# Tuning a minibinder against a LytR/AlgR response regulator

The target is a LytR/AlgR family response regulator transcription factor from Lysinibacillus, possibly just one domain of it.

Target sequence: MNIMIVDDEKLAIDVLTIMVKQLAQFQINIKGTFTNSTEALQFLEKEIIDVVFLDIEMIDTHGMQLAKLLLHKQPSLQIIFVTAHTQFAVEAFEVEATDYLLKPVHEKRLIIALTKAQKNGRYGGAEG

Starting minibinder, 81 residues: MSILELAALARRLGIPAVRVMQIMQLEYLLRREARRAAGAESEEERALKRRFWRRIEEFQREYRALERLERRLGIPPRRPA

Predicted starting complex, target first:
């Protein structure tokens, strides 16, 4: 499972990186971590990504708009929002995000979100 | 640590309470990674794991309740990013 993490806080990136690496059942490959939307968009032009963990509030452009741009480039992309606030849950539903995780991220919720992303697409790379 | 103690610490440090919890979470995860490299998860480790994640759940519940109250009263969010 190839993932990308976008969050303007290095601490949030580090926490999530360690959490996903400790979840051996998903065979995670972290292809990139980015603190700004421009780098994330440029990276997606060159790489196939299964899952993006995307902070909503910490990105200069609203994370919902970034999610729409990423989905435009790769419609099969699974978006998992990660945020400190509950007020964006309705908007996350509107962009058809795979899941919405509150910071600090709970391990059980992360497992559920990754399980949804795995089921929605077959991103072991075997069946496209 | 209670939500009130956490809020006081966050105020003293000048950072959001969520960030303080993330720092504590990082410390826990790094410690767990080091123990897993040593090759075993004992029953004591499983108990600590359950206690830690229960604390995360309690923080999320209490923080969300606080957020809802602040919104109802018209108080701005405690801290922007």
């Amino acid at each position: 499972m190839n993932i990308m993490i976008v969050d303007d806080e290095k601490l949030a990136i580090d926490v999530l990186t360690i959490m996903v690496k400790q979840l051996a059942q998903f065979q995670i490959n972290i292809k990139g971590t980015f603190t700004n939307s421009t780098e994330a968009l440029q990276f997606l032009e060159k790489e196939i990504i299964d899952v993006v963990f995307l902070d909503i509030e910490m990105i200069d452009t609203h994370g919902m708009q970034l999610a729409k741009l990423l989905l435009h480039k790769q419609p099969s992309l699974q978006i998992i929002f990660v945020t400190a606030h509950t007020q964006f849950a309705v908007e996350a539903f509107e962009v058809e995000a795979t899941d919405y995780l509150l910071k600090p991220v709970h391990e059980k919720r992360l497992i559920i979100a990754l399980t949804k992303a795995q089921k929605n697409g077959r991103y072991g790379g075997a069946e496209g | 640590m209670s939500i009130l103690e956490l809020a006081a610490l966050a105020r003293r440090l000048g950072i959001p309470a969520v960030r303080v919890m993330q720092i504590m979470q990082l410390e826990y995860l790094l410690r767990r990674e080091a123990r897993r490299a040593a090759g075993a998860e004992s029953e004591e480790e499983r108990a600590l794991k359950r206690r830690f994640w229960r604390r995360i759940e309690e923080f999320q519940r209490e923080y969300r309740a606080l957020e809802r109250l602040e919104r109802r009263l018209g108080i701005p969010p405690r801290r922007p990013a």

The site combines nonpolar target residues, including Leu11, Val15, Ile18, Met19 and Pro104, with the polar Glu9, Gln22 and Glu107. The starting binder meets it with helix 2. Below, residues belong to the binder unless identified as the target's.

None of these binders has been made or assayed, so all structures and outcomes are computed. Each candidate is built from, and compared with, the incumbent, the best design so far.

## Candidate 1

Problem: What follows from Gln22→Tyr, Gln25→Gly and Arg71→His? Gln22 touches target Leu11 and Pro104, while Gln25 meets target Val15 and hydrogen-bonds to the target's Val105 backbone. Arg71, in helix 3, has no steady target contact.

Solution: The candidate ranks worse and has no reliable binding pose. Glycine removes a hydrogen-bonding side chain and may loosen the helix, though the other substitutions could contribute.

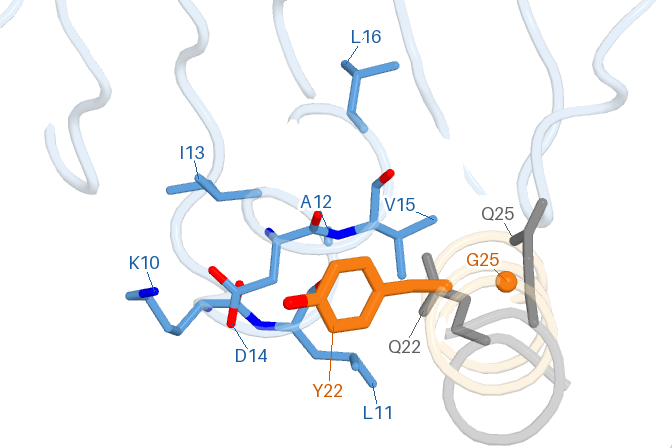
Gln22→Tyr and Gln25→Gly are overlaid on the incumbent's pose near target Leu11 and Val15, with old side chains gray, new ones orange and target residues blue. These views use one predicted model apiece and draw its polar contacts as dashes; the discussion ignores those that don't recur across predictions.

## Candidate 2

Problem: Arg19 forms a salt bridge with target Glu9, and loop residue Ile75 has no regular target partner. How do Arg19→Thr and Ile75→Arg fare?

Solution: Computed binding goes down, and the binder's placement is uncertain. Short, neutral threonine cannot keep the salt bridge, a plausible part of the loss.

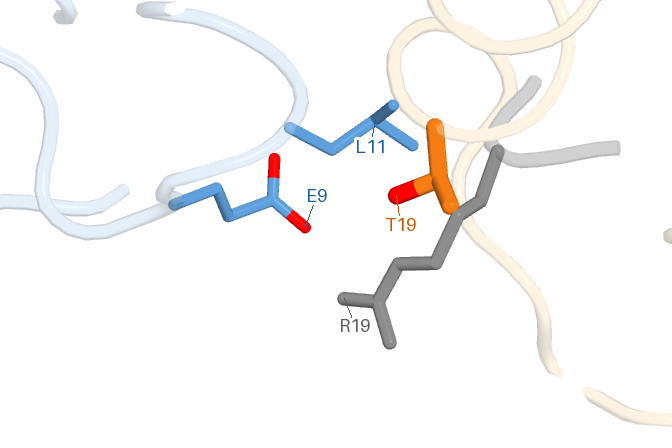
Arg19→Thr is overlaid on the incumbent's pose beside target Glu9 and Leu11.

## Candidate 3

Problem: Neither Trp53 nor Arg64, both in helix 3, steadily touches the target. What comes of Trp53→Arg and Arg64→Ser?

Solution: This pair ranks worse, without a dependable pose. Contacts do not explain it, but losing a large aromatic ring may disturb the binder's own packing.

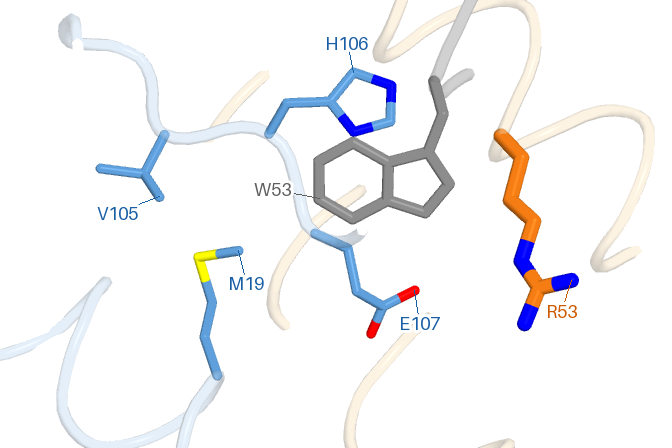
Trp53→Arg is superimposed near target Met19, Val105, His106 and Glu107.

## Candidate 4

Problem: What do Glu33→Met and Ala81→Leu do? Glu33, in helix 2, grazes target Ile18 and Gln22, while terminal Ala81 makes no lasting contact.

Solution: They send computed binding down, and no clear pose emerges. Both add hydrophobic surface, perhaps where the target offers little to bury it.

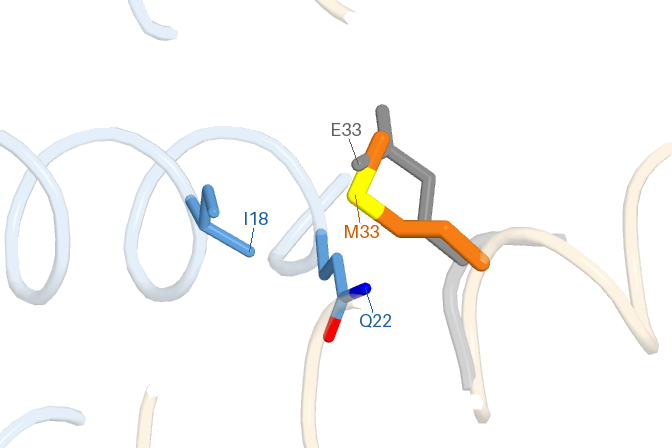
Glu33→Met appears beside target Ile18 and Gln22.

## Candidate 5

Problem: Arg19 pairs with target Glu9, whereas Phe59 in helix 3 has no steady partner on the target. What is the effect of Arg19→Lys with Phe59→Ser?

Solution: The design ranks worse and cannot be placed reliably. Lysine keeps the charge, so its different reach, or a loss of internal packing around Phe59, may be responsible.

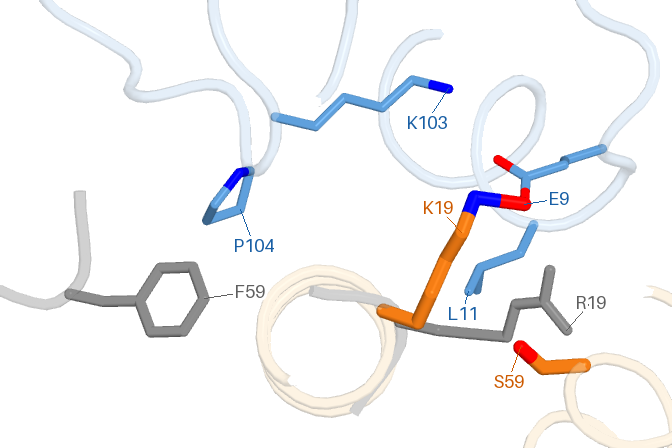
Arg19→Lys and Phe59→Ser are shown with target Glu9, Leu11, Lys103 and Pro104.

## Candidate 6

Problem: Ile56→Val, Gln60→Arg and Tyr63→Trp change helix 3 residues that lack consistent target contacts. Where does this candidate rank?

Solution: It ranks worse, with its pose unresolved. No known contact accounts for that, although changes in size and charge might alter how the helices fit together.

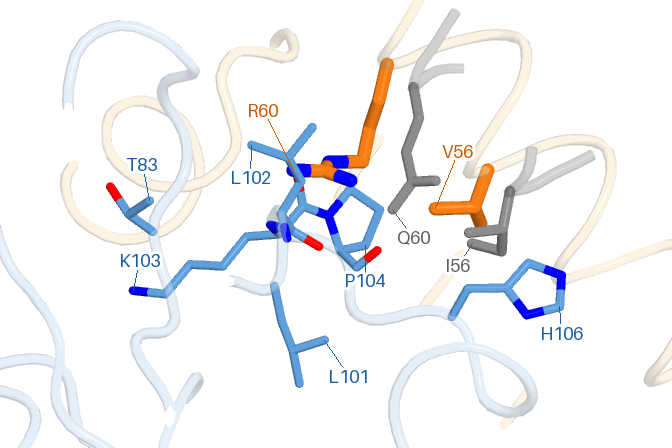
An overlay shows Gln60→Arg and Ile56→Val near target Lys103, Pro104 and His106.

## Candidate 7

Problem: Leu29 rests against target Ile18 and Met19, and its backbone hydrogen-bonds to target Gln22. Glu57 has no steady contact. What happens with Leu29→Met and Glu57→Pro?

Solution: Computed binding drops, leaving no trustworthy pose. Proline probably disrupts helix 3, and flexible methionine may also fit the nonpolar patch less neatly.

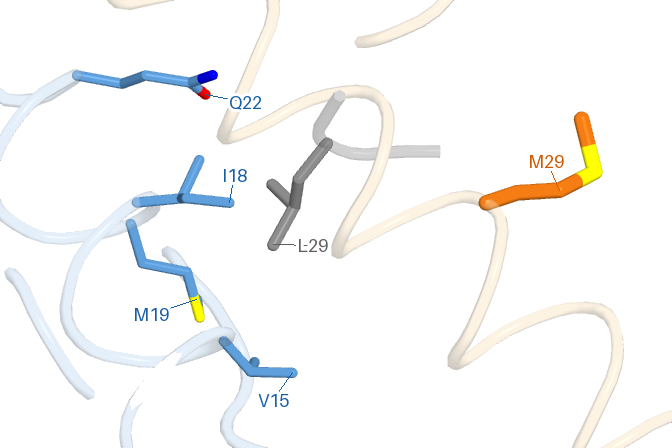
Leu29→Met is superimposed beside target Val15, Ile18, Met19 and Gln22.

## Candidate 8

Problem: How does the binder respond to Glu33→Phe and Glu67→Ile? Glu33 only brushes target Ile18 and Gln22, and Glu67 in helix 3 makes no regular contact.

Solution: It ranks worse, and its placement is unclear. As in candidate 4, a nonpolar residue at 33 accompanies a loss, possibly because this edge position favors a water-compatible side chain.

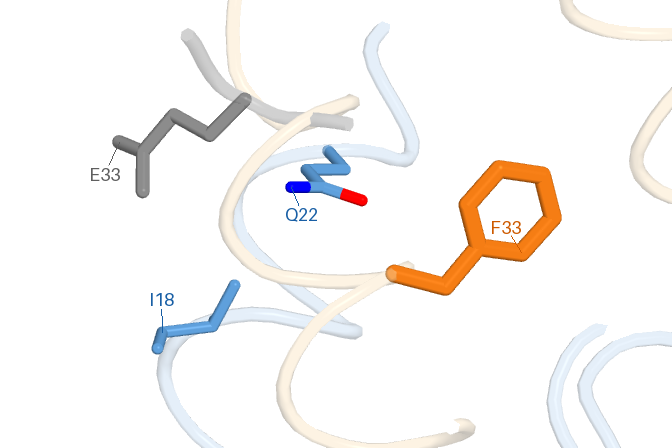
An overlay shows Glu33→Phe beside target Ile18 and Gln22.

## Candidate 9

Problem: Ile56 and Arg64 lie in helix 3 without steadily engaging the target. What about Ile56→Gln and Arg64→Val?

Solution: Computed binding falls, with no convincing pose. The contacts offer no reason, though glutamine may weaken internal packing and valine is less suited to helices than arginine.

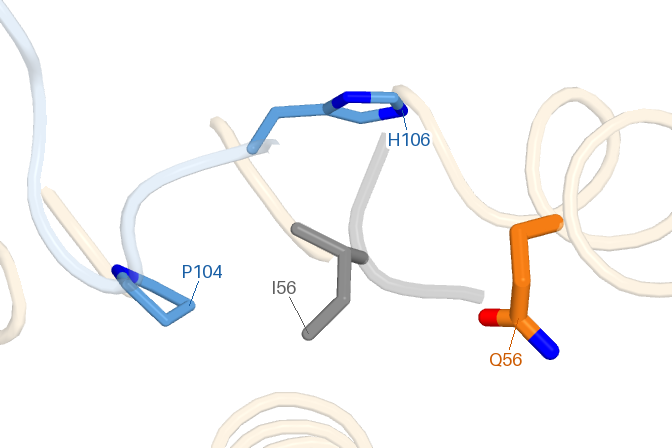
Ile56→Gln is superimposed near target Pro104 and His106.

## Candidate 10

Problem: Gln22 lies against target Leu11 and Pro104, and Gln25 engages the target's Val15 and Val105 backbone. What results from Gln22→Trp and Gln25→Val?

Solution: The result ranks worse, and the model settles on no pose. Tryptophan may crowd the interface, while valine's side chain cannot hydrogen-bond to the target backbone.

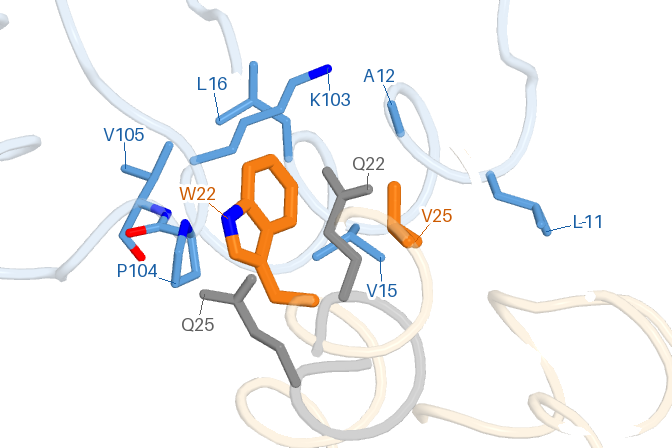
Gln22→Trp and Gln25→Val appear with target Leu11, Val15, Pro104 and Val105.

## Candidate 11

Problem: How do Trp53→Asn and Arg64→Glu perform, at helix 3 positions with no persistent target contact?

Solution: Computed binding goes down, again without a reliable pose. Losing tryptophan's bulk would fit both this result and candidate 3, but Arg64 changes in each, so the cause stays open.

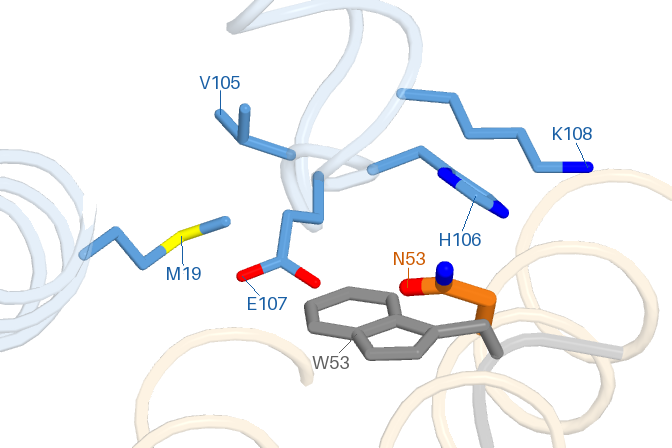
Trp53→Asn is overlaid near target Val105, His106 and Glu107.

## Candidate 12

Problem: Leu48 in helix 3 and Pro80 in the terminal loop have no steady target partners. What follows from Leu48→Arg and Pro80→Ala?

Solution: The candidate ranks far better and becomes the incumbent, carrying both substitutions forward. Neither new residue steadily touches the target, but the pose shifts. Gln22 gains contact with target Ala12, Lys49 forms a salt bridge with target Glu107, and Trp53 settles against target Pro104.

The benefit therefore seems indirect, perhaps from bringing helix 3 onto the site, since aromatic rings stack well against proline. Neither substitution can be credited alone.

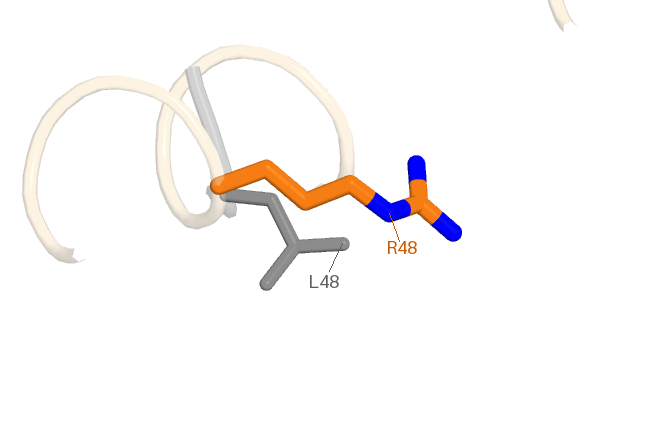
Leu48→Arg is shown with no target residue near enough to draw.

## Candidate 13

Problem: Gln25 still meets the target's Val15 and Val105 backbone, and Leu29 the target's Ile18, Met19 and Gln22. What do Gln25→Tyr and Leu29→Gln bring?

Solution: Computed binding goes down sharply, and the pose becomes uncertain. Tyrosine may be too bulky to reproduce the hydrogen bond, while polar glutamine probably suits the nonpolar patch poorly.

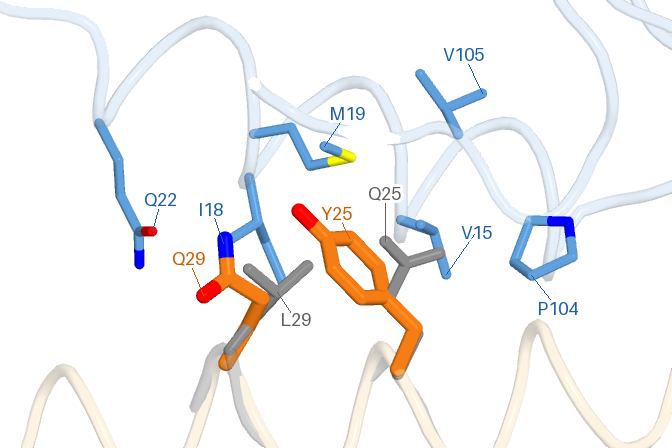
Gln25→Tyr and Leu29→Gln are superimposed near target Val15, Ile18, Met19 and Val105.

## Candidate 14

Problem: What happens under Arg19→Gln, Gln25→Tyr and Leu29→Val? Arg19 pairs with target Glu9, Gln25 bonds to the target's Val105 backbone, and Leu29 covers target Ile18 and Met19.

Solution: This design ranks far worse and lacks a dependable pose. It shares Tyr25 with the previous candidate, but the lost charge and valine's shorter reach could also matter.

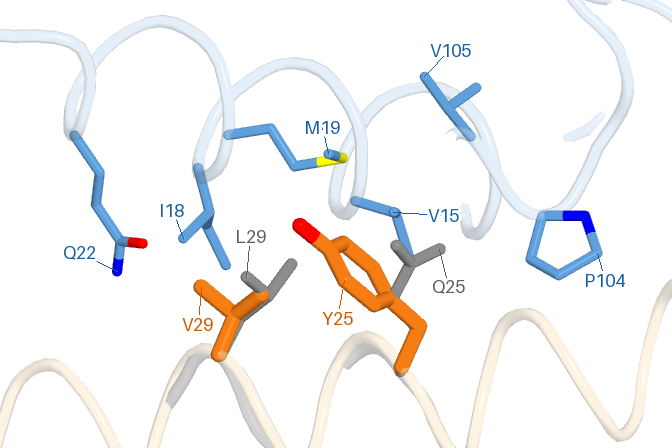
An overlay shows Gln25→Tyr and Leu29→Val with target Val15, Ile18, Met19 and Val105.

## Candidate 15

Problem: In helix 2, Met21 touches target Pro104, Gln22 touches target Leu11 and Ala12, and Ile23 also meets target Leu11. How do Met21→Leu, Gln22→Val and Ile23→Lys fare?

Solution: Together they rank far worse. The binder adopts a different pose in which none of the three steadily contacts the target. Reshaping adjacent side chains at once probably spoils their collective fit.

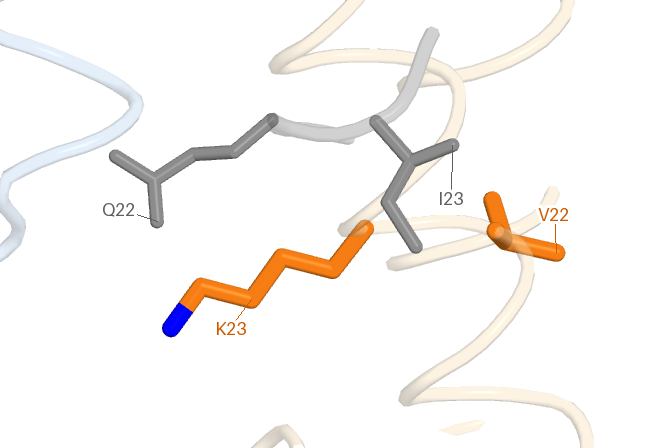
Gln22→Val and Ile23→Lys are shown with the old binder laid onto the new pose and no target residue within drawing range.

## Candidate 16

Problem: Ala17 in helix 2 has no steady contact, Ile23 leans on target Leu11, and Lys49 pairs with target Glu107. What comes of Ala17→Met, Ile23→Arg and Lys49→Glu?

Solution: Computed binding goes up, and all three substitutions enter the incumbent. Met17 has no regular target partner, Arg23 only grazes target Leu11, and Glu49 puts a negative charge near target Glu107. Gln22, meanwhile, gains contact with target Lys103.

The local changes look unfavorable and do not explain the gain, which may reflect subtly better seating. The salt bridge at 49 appears dispensable.

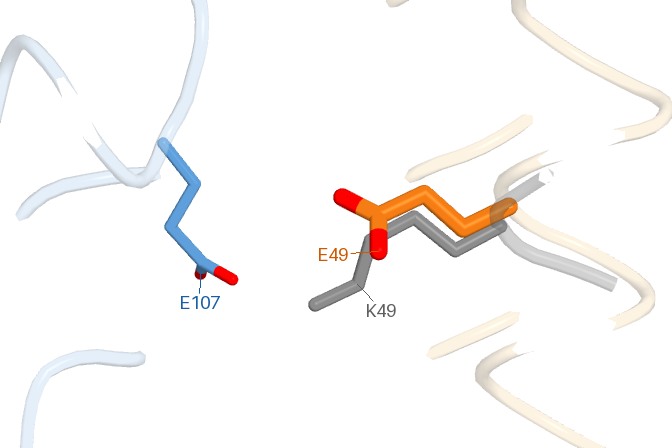
Lys49→Glu appears beside target Glu107.

## Candidate 17

Problem: Arg36 in helix 2 lightly touches target Gln22, and Glu49 sits near the similarly charged target Glu107. What do Arg36→Asn and Glu49→Asn change?

Solution: The candidate ranks about the same, so the incumbent stays. Neither asparagine steadily contacts the target, though Ala38 now meets target Gln22 and Trp53 reaches target Val105. Either the repulsion costs little, or losing Arg36 may offset its relief.

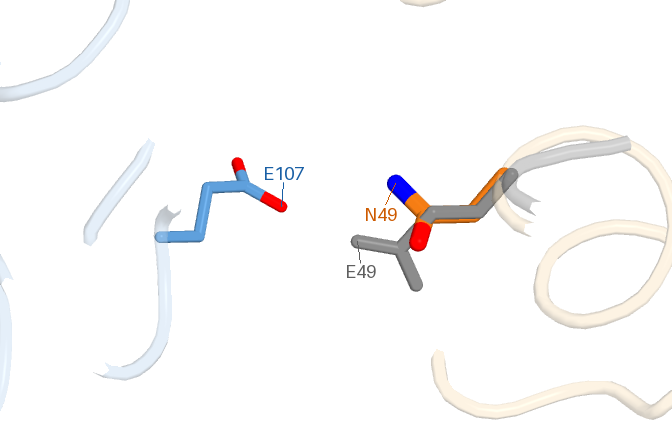
Glu49→Asn is shown with target Glu107.

## Candidate 18

Problem: Leu30 rests on target Ile18, Arg32 hydrogen-bonds to target Gln22 and pairs with target Glu107, and Trp53 lies against target Pro104 and His106. Where do Leu30→Arg, Arg32→Thr and Trp53→Leu lead?

Solution: Computed binding falls steeply, with no reliable pose. Charge against a nonpolar patch, a lost salt bridge and a missing aromatic ring are all plausible causes that this candidate cannot separate.

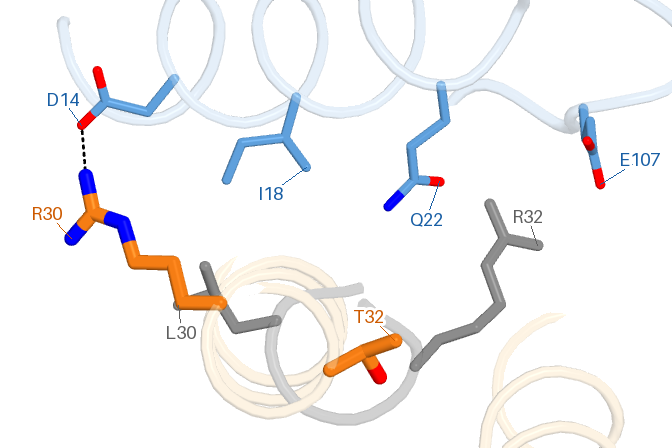
Leu30→Arg and Arg32→Thr appear with target Asp14, Ile18, Gln22 and Glu107.

## The best design

Candidate 16 is the overall best, carrying Ala17→Met, Ile23→Arg, Leu48→Arg, Lys49→Glu and Pro80→Ala. It ranks far better than the start, and its interface is confidently predicted.

Final sequence: MSILELAALARRLGIPMVRVMQRMQLEYLLRREARRAAGAESEEERARERRFWRRIEEFQREYRALERLERRLGIPPRRAA

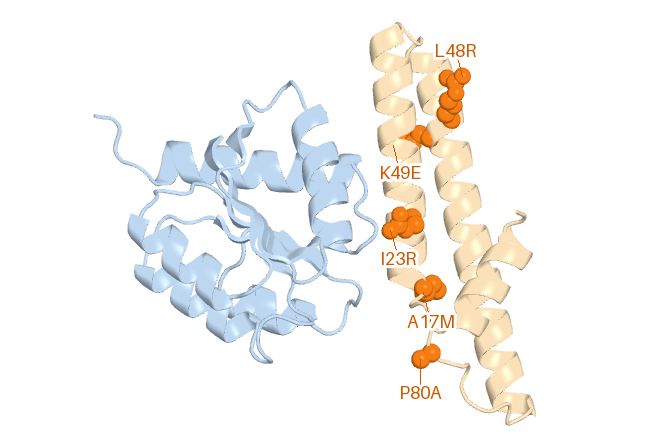
The final complex shows the target in pale blue and the binder in pale orange, with side chains that differ from the start as orange spheres.

## What does this target want from a binder?

The predictions favor keeping helix 2's nonpolar contacts: Val18 against target Ala84 and Lys103, Met21 against target Pro104, Leu26 against target Leu11, Asp14 and Val15, Leu29 against target Ile18 and Met19, and Leu30 against target Ile18. From helix 3, they favor a large aromatic, Trp53, against target Pro104 and His106.

They also favor glutamine at 22, fitting target Leu11, Ala12 and Lys103, and at 25, bonding to the target's Val105 backbone. Long, positive Arg19 and Arg32 flank this core, pairing with target Glu9 and Glu107 respectively. Positions 23 and 49 appear more adaptable, and substitutions away from the interface can move predicted binding either way.

Because every candidate combines substitutions, rules for single positions remain inferences. With that limit, the predictions favor avoiding aromatics or valine at 22 and 25, shorter or polar residues at 29, removal of the flanking arginines or Trp53, and glycine or proline within the binding helices.